Biochemist: The most distinctive residue at this site is a tryptophan on a helix of the UPF0102 protein CGSHiGG_01960 from Haemophilus influenzae. Our binder is an antibody Fv, numbered sequentially along each chain.

Target: MFSLKRQQGASFEHQARLFLESKGLTFIAANQNFKCGELDLIMNDKETIVFVEVRQRSHSAYGSAIESVDWRKQQKWLDAANLWLAKQNMSLEDANCRFDLIAFGKTPQDIQWIPNFLD

Starting design: VH: EVQLVESGGGLVQPGGSLRLSCAASGFTYRSRISHWVRQAPGKGLEWVGAINMRRGITNYADSVKGRFTISADTSKNTAYLQMNSLRAEDTAVYYCARPVSRRYINVLGYWGQGTLVTVSS VL: DIQMTQSPSSLSASVGDRVTITCRASQVISSYLAWYQQKPGKAPKLLIYAASSLQSGVPSRFSGSGSGTDFTLTISSLQPEDFATYYCQQWDDKPLTFGQGTKVEIK

Structural biologist: Every structure and outcome here is computed, with no measured affinity behind it. Binder residues carry VH or VL, and all others belong to the target.

Biochemist: Should VH Asn59Gln bind worse than the starting design?

Structural biologist: No, it is predicted to bind about the same. In CDR-H2, the asparagine only grazes the target's Trp71, while the longer glutamine rests against it, and VH Arg54 gains contact with Asn116. Neither brings a clear benefit, so the starting design stays.

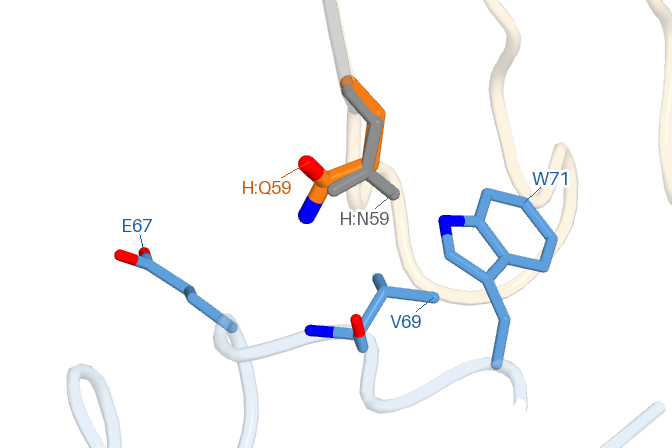
VH Asn59Gln near Glu67, Val69 and Trp71, with the old side chain gray, the new one orange and target residues blue. Each close-up shows one of several predicted models, with close polar atoms joined by dashes; the text counts only contacts that most of the models share.

Biochemist: Would VL Tyr32His disrupt binding?

Structural biologist: No, predicted binding looks undisturbed. The CDR-L1 tyrosine lies against Gln75, which the smaller histidine scarcely reaches. That contact seems to matter little, and tyrosine stays.

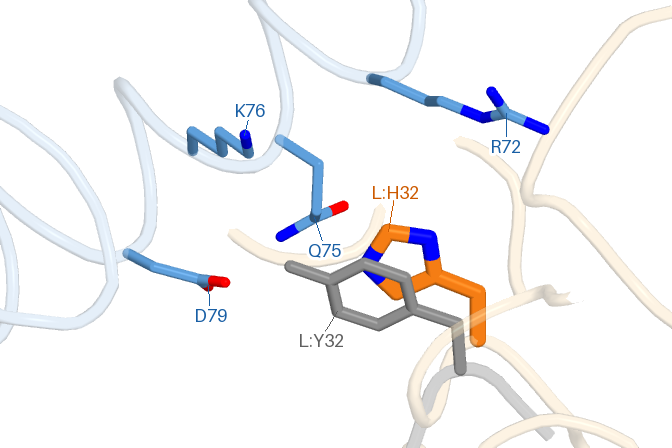
VL Tyr32His near Arg72, Gln75, Lys76 and Asp79.

Biochemist: If we add VH Arg103Gln + VL Lys94Phe, which way does binding move?

Structural biologist: Upward, the prediction says, making this the best design so far. In CDR-H3, VH Gln103 trades arginine's salt bridge with Asp79 for hydrogen bonds to Asp79 and Asn82, still packing against Asn82 and Leu92. In CDR-L3, VL Phe94 meets Trp71, as the lysine does. Trp71 also exchanges VH Trp47 and VH Asn106 for VH Ile33 and VH Ala50, and VH Arg30 gains a hydrogen bond to the Glu93 backbone. An amide suits the polar helix and a ring suits tryptophan, but neither mutation can take sole credit.

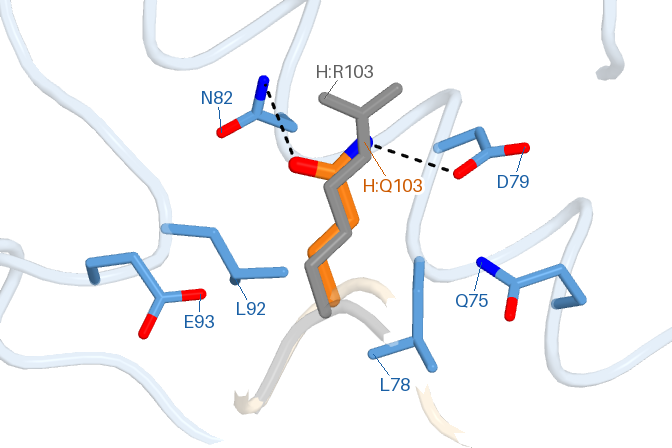
VH Arg103Gln near Gln75, Leu78, Asp79, Asn82, Leu92 and Glu93.

Biochemist: How does VL Asp92Phe stack up against the best design so far?

Structural biologist: Behind it, as modelled. This CDR-L3 aspartate makes a salt bridge and a backbone hydrogen bond with Arg72, whereas phenylalanine merely leans on it. Losing the charge pairing is the likely cost, so aspartate stays.

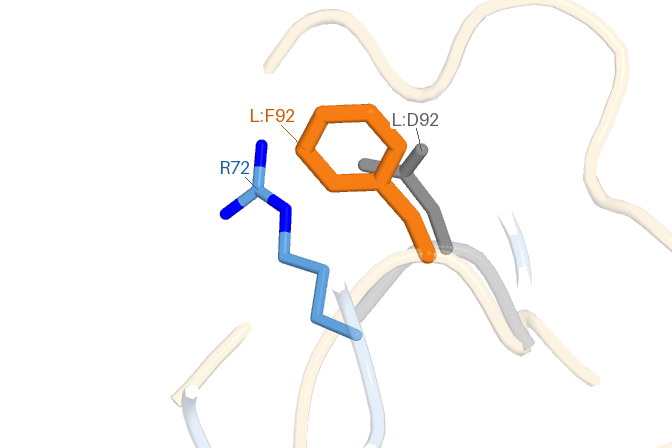
VL Asp92Phe beside Arg72.

Biochemist: Does VH Gln103Arg + VL Phe94Glu favor or disfavor binding?

Structural biologist: It disfavors predicted binding, and we drop it. VH Arg103 recovers the Asp79 salt bridge but loses the hydrogen bond to Asn82, and the binder's hydrogen bonds with Glu93 disappear. VL Glu94 still touches Trp71, though a carboxylate is generally a poor partner for an aromatic face. Either mutation could be responsible.

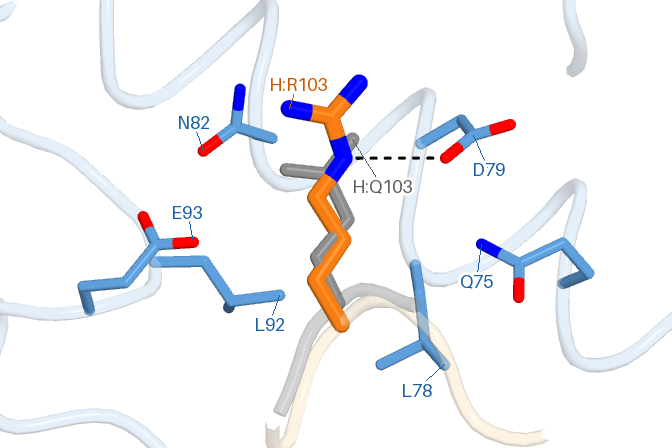
VH Gln103Arg near Gln75, Leu78, Asp79, Asn82, Leu92 and Glu93.

Biochemist: Does VH Ile33Phe reduce affinity?

Structural biologist: Yes, it is predicted to, so isoleucine stays. Both side chains pack against Trp71 from CDR-H1, but with phenylalanine, VH Asn59 loses its contact there. Perhaps the bulkier ring upsets the fit around the tryptophan.

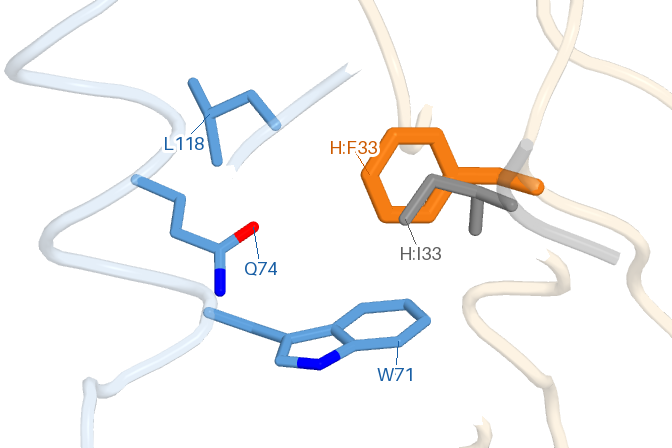
VH Ile33Phe near Trp71, Gln74 and Leu118.

Biochemist: Should VH Arg30Ser + VL Phe94Lys bind worse than the best design so far?

Structural biologist: No, the prediction is about the same, and we keep neither. In CDR-H1, VH Ser30 gives up the hydrogen bond to the Glu93 backbone and finds no steady partner. VL Lys94 still meets Trp71, which returns to VH Trp47 and VH Asn106. Since VH Gln103 remains, this hints that it matters more than VL Phe94 in the earlier gain, although the serine clouds the comparison.

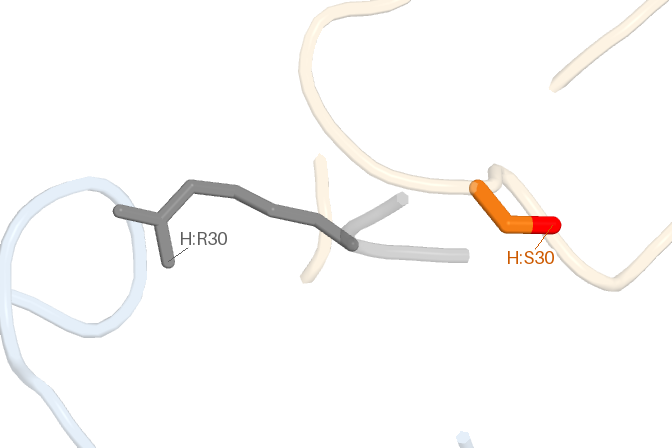
VH Arg30Ser, with the old binder laid onto the new pose and no target residue close enough to draw.

Biochemist: Would VH Tyr29Glu disrupt binding?

Structural biologist: No, it looks undisturbed in the prediction. This CDR-H1 tyrosine only brushes Asp119, and glutamate makes no lasting contact. The position appears peripheral, and tyrosine stays.

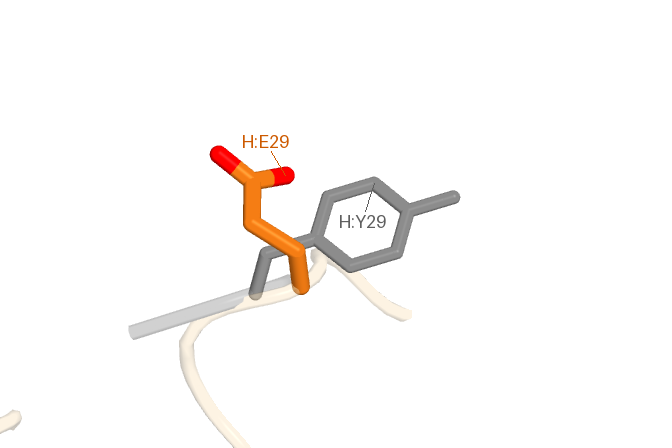
VH Tyr29Glu, with no target residue close enough to draw.

Biochemist: Suppose the best design so far acquires VH Arg102Met. Where does binding go?

Structural biologist: Sharply downward in the prediction, so arginine stays. From CDR-H3, it packs against Leu92 and Cys97 and hydrogen-bonds to the Cys97 backbone. The mutant cannot be placed reliably on the target, so its contacts are unknown. Methionine's side chain cannot donate a hydrogen bond, which may remove an anchor.

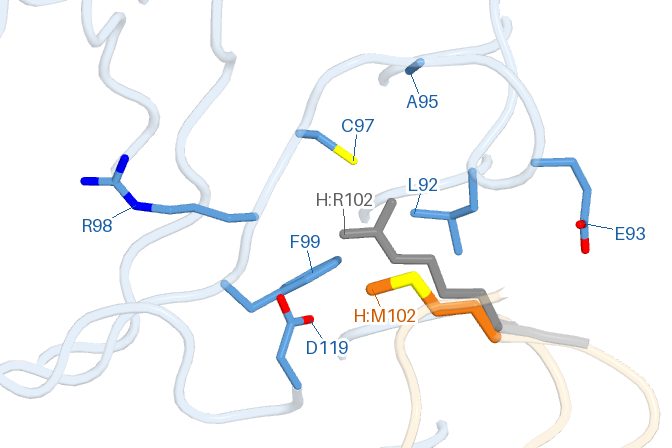
VH Arg102Met near Leu92, Glu93, Cys97, Phe99 and Asp119.

Biochemist: How does VH Ala50Phe compare with the best design so far?

Structural biologist: It is predicted to fall behind, and alanine stays. That small CDR-H2 residue sits against Trp71. Phenylalanine makes no steady contact, and VH Ile33 and VH Asn59 lose the tryptophan too. There is probably too little room for a ring.

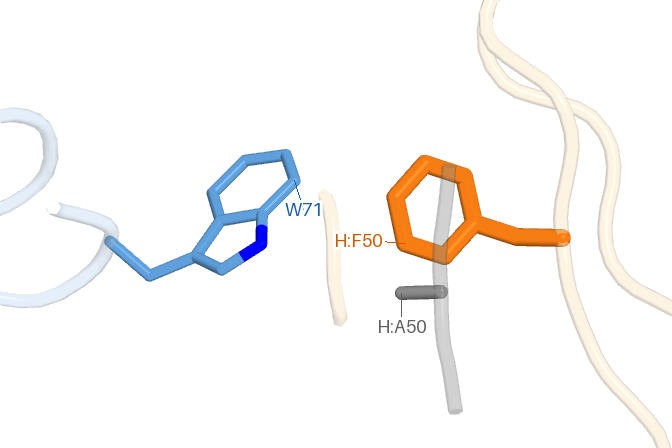
VH Ala50Phe beside Trp71.

Biochemist: Does VH Ile51Ala + VH Arg55Lys help or hinder binding?

Structural biologist: It hinders predicted binding, so neither is kept. Both lie in CDR-H2. VH position 51 hardly reaches Trp71 either way, while VH Lys55 keeps arginine's contact with Phe117 and adds a hydrogen bond to the Pro115 backbone. VH Asn59 slips off Trp71, but the contacts offer no clear explanation. Trimming the isoleucine might loosen the loop's support.

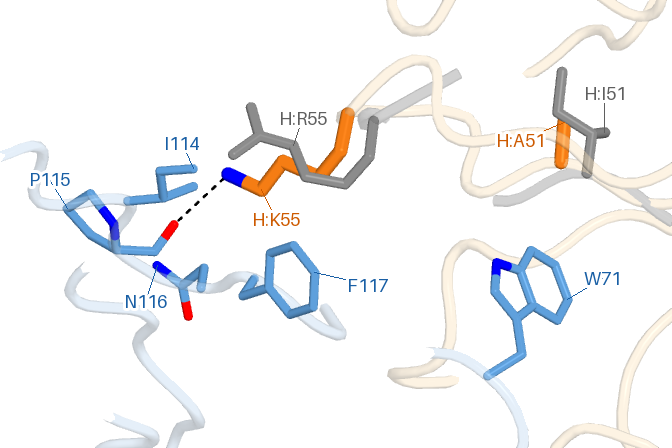
VH Ile51Ala + VH Arg55Lys near Trp71, Ile114, Pro115, Asn116 and Phe117.

Biochemist: Does VH Arg55Ile reduce affinity?

Structural biologist: No, it raises predicted affinity and becomes the best design so far. Arginine packs against Phe117, whereas isoleucine also reaches Ile66 and Val69. That nonpolar patch plausibly prefers a branched hydrocarbon to a charge. Nearby, VH Asn52 gains contact with Trp71 and a hydrogen bond to Gln74, and VH Arg54 settles against Phe117. VH Arg30 loses its Glu93 hydrogen bond, which therefore seems dispensable.

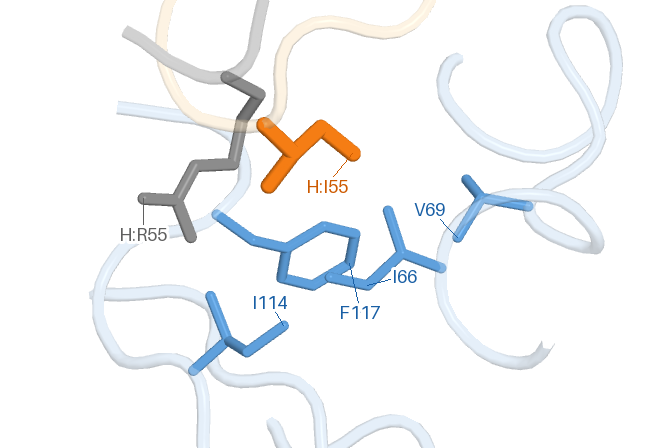
VH Arg55Ile near Ile66, Val69, Ile114 and Phe117.

Biochemist: Should VH Arg32Pro + VL Asp92Glu bind worse than the best design so far?

Structural biologist: No, it is predicted to bind better, and both carry forward. In CDR-H1, VH Pro32 retains arginine's packing against Asp119 and adds Leu118. Proline offers a compact nonpolar surface and may stiffen the loop. VL Glu92 keeps the Arg72 salt bridge without the backbone hydrogen bond. Their contributions cannot be separated.

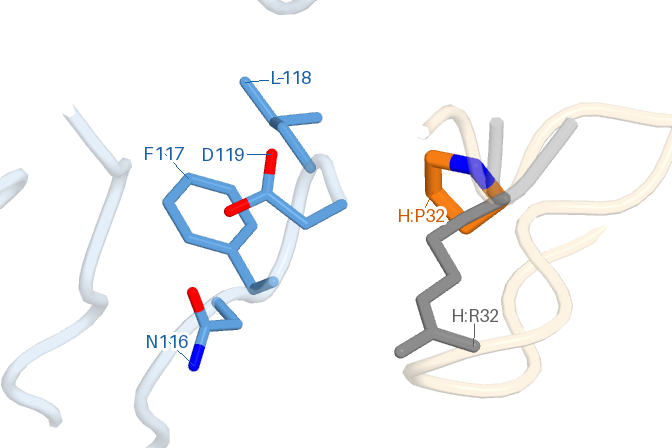
VH Arg32Pro near Asn116, Phe117, Leu118 and Asp119.

Biochemist: Would VH Arg102Tyr disrupt binding?

Structural biologist: No, computed binding is roughly level, and arginine stays. Here arginine holds Cys97 and forms a salt bridge with Asp119. Tyrosine instead packs against Leu78, Leu92 and Phe99, hydrogen-bonding to Asp119 and the Leu118 backbone, while VH Thr58 loses a backbone hydrogen bond to Trp71. Both residues combine bulk with a hydrogen-bond donor, which may be why they fare better than methionine.

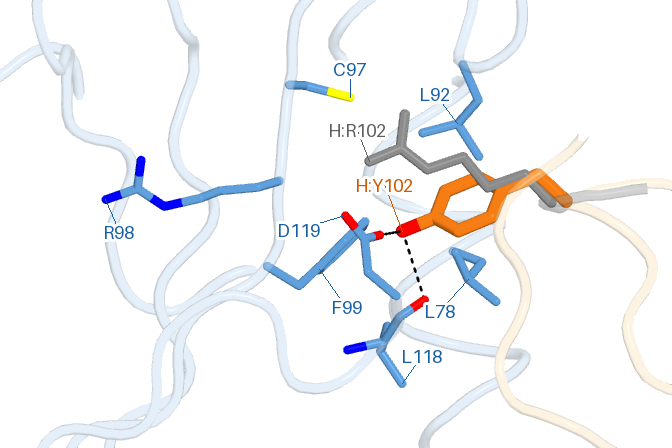
VH Arg102Tyr near Leu78, Leu92, Cys97, Phe99, Leu118 and Asp119.

Biochemist: Which design is best overall?

Structural biologist: The one carrying VH Arg32Pro + VH Arg55Ile + VH Arg103Gln + VL Asp92Glu + VL Lys94Phe. It is predicted to bind far better than the start, with a confidently modelled interface.

Final design: VH: EVQLVESGGGLVQPGGSLRLSCAASGFTYRSPISHWVRQAPGKGLEWVGAINMRIGITNYADSVKGRFTISADTSKNTAYLQMNSLRAEDTAVYYCARPVSRQYINVLGYWGQGTLVTVSS VL: DIQMTQSPSSLSASVGDRVTITCRASQVISSYLAWYQQKPGKAPKLLIYAASSLQSGVPSRFSGSGSGTDFTLTISSLQPEDFATYYCQQWEDFPLTFGQGTKVEIK

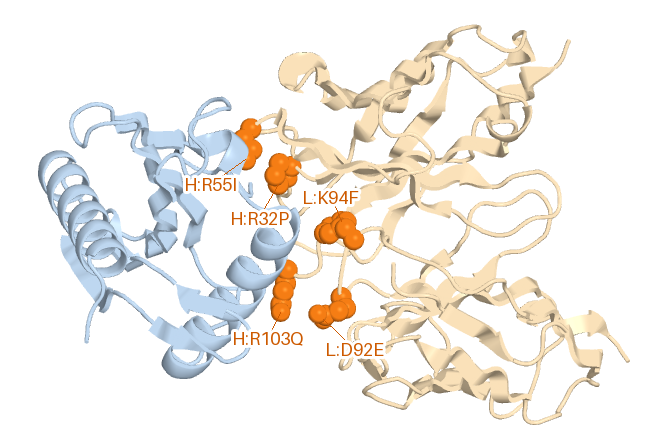
The final complex, with the target pale blue, the binder pale orange and side chains that differ from the start as orange spheres.

Biochemist: What does this target want from a binder?

Structural biologist: The predictions favor a snug surround for Trp71, with modest side chains at VH 33 and VH 50, and isoleucine at VH 55 against Ile66, Val69 and Phe117. They favor a large hydrogen-bond donor at VH 102, near Cys97 and Asp119, and an acid at VL 92 for Arg72. Glutamine at VH 103, facing Asp79 and Asn82, and proline at VH 32, beside Leu118, belong to favored pairs but are never tested alone. The substitutions to avoid are methionine at VH 102 and phenylalanine at VH 33, VH 50 or VL 92.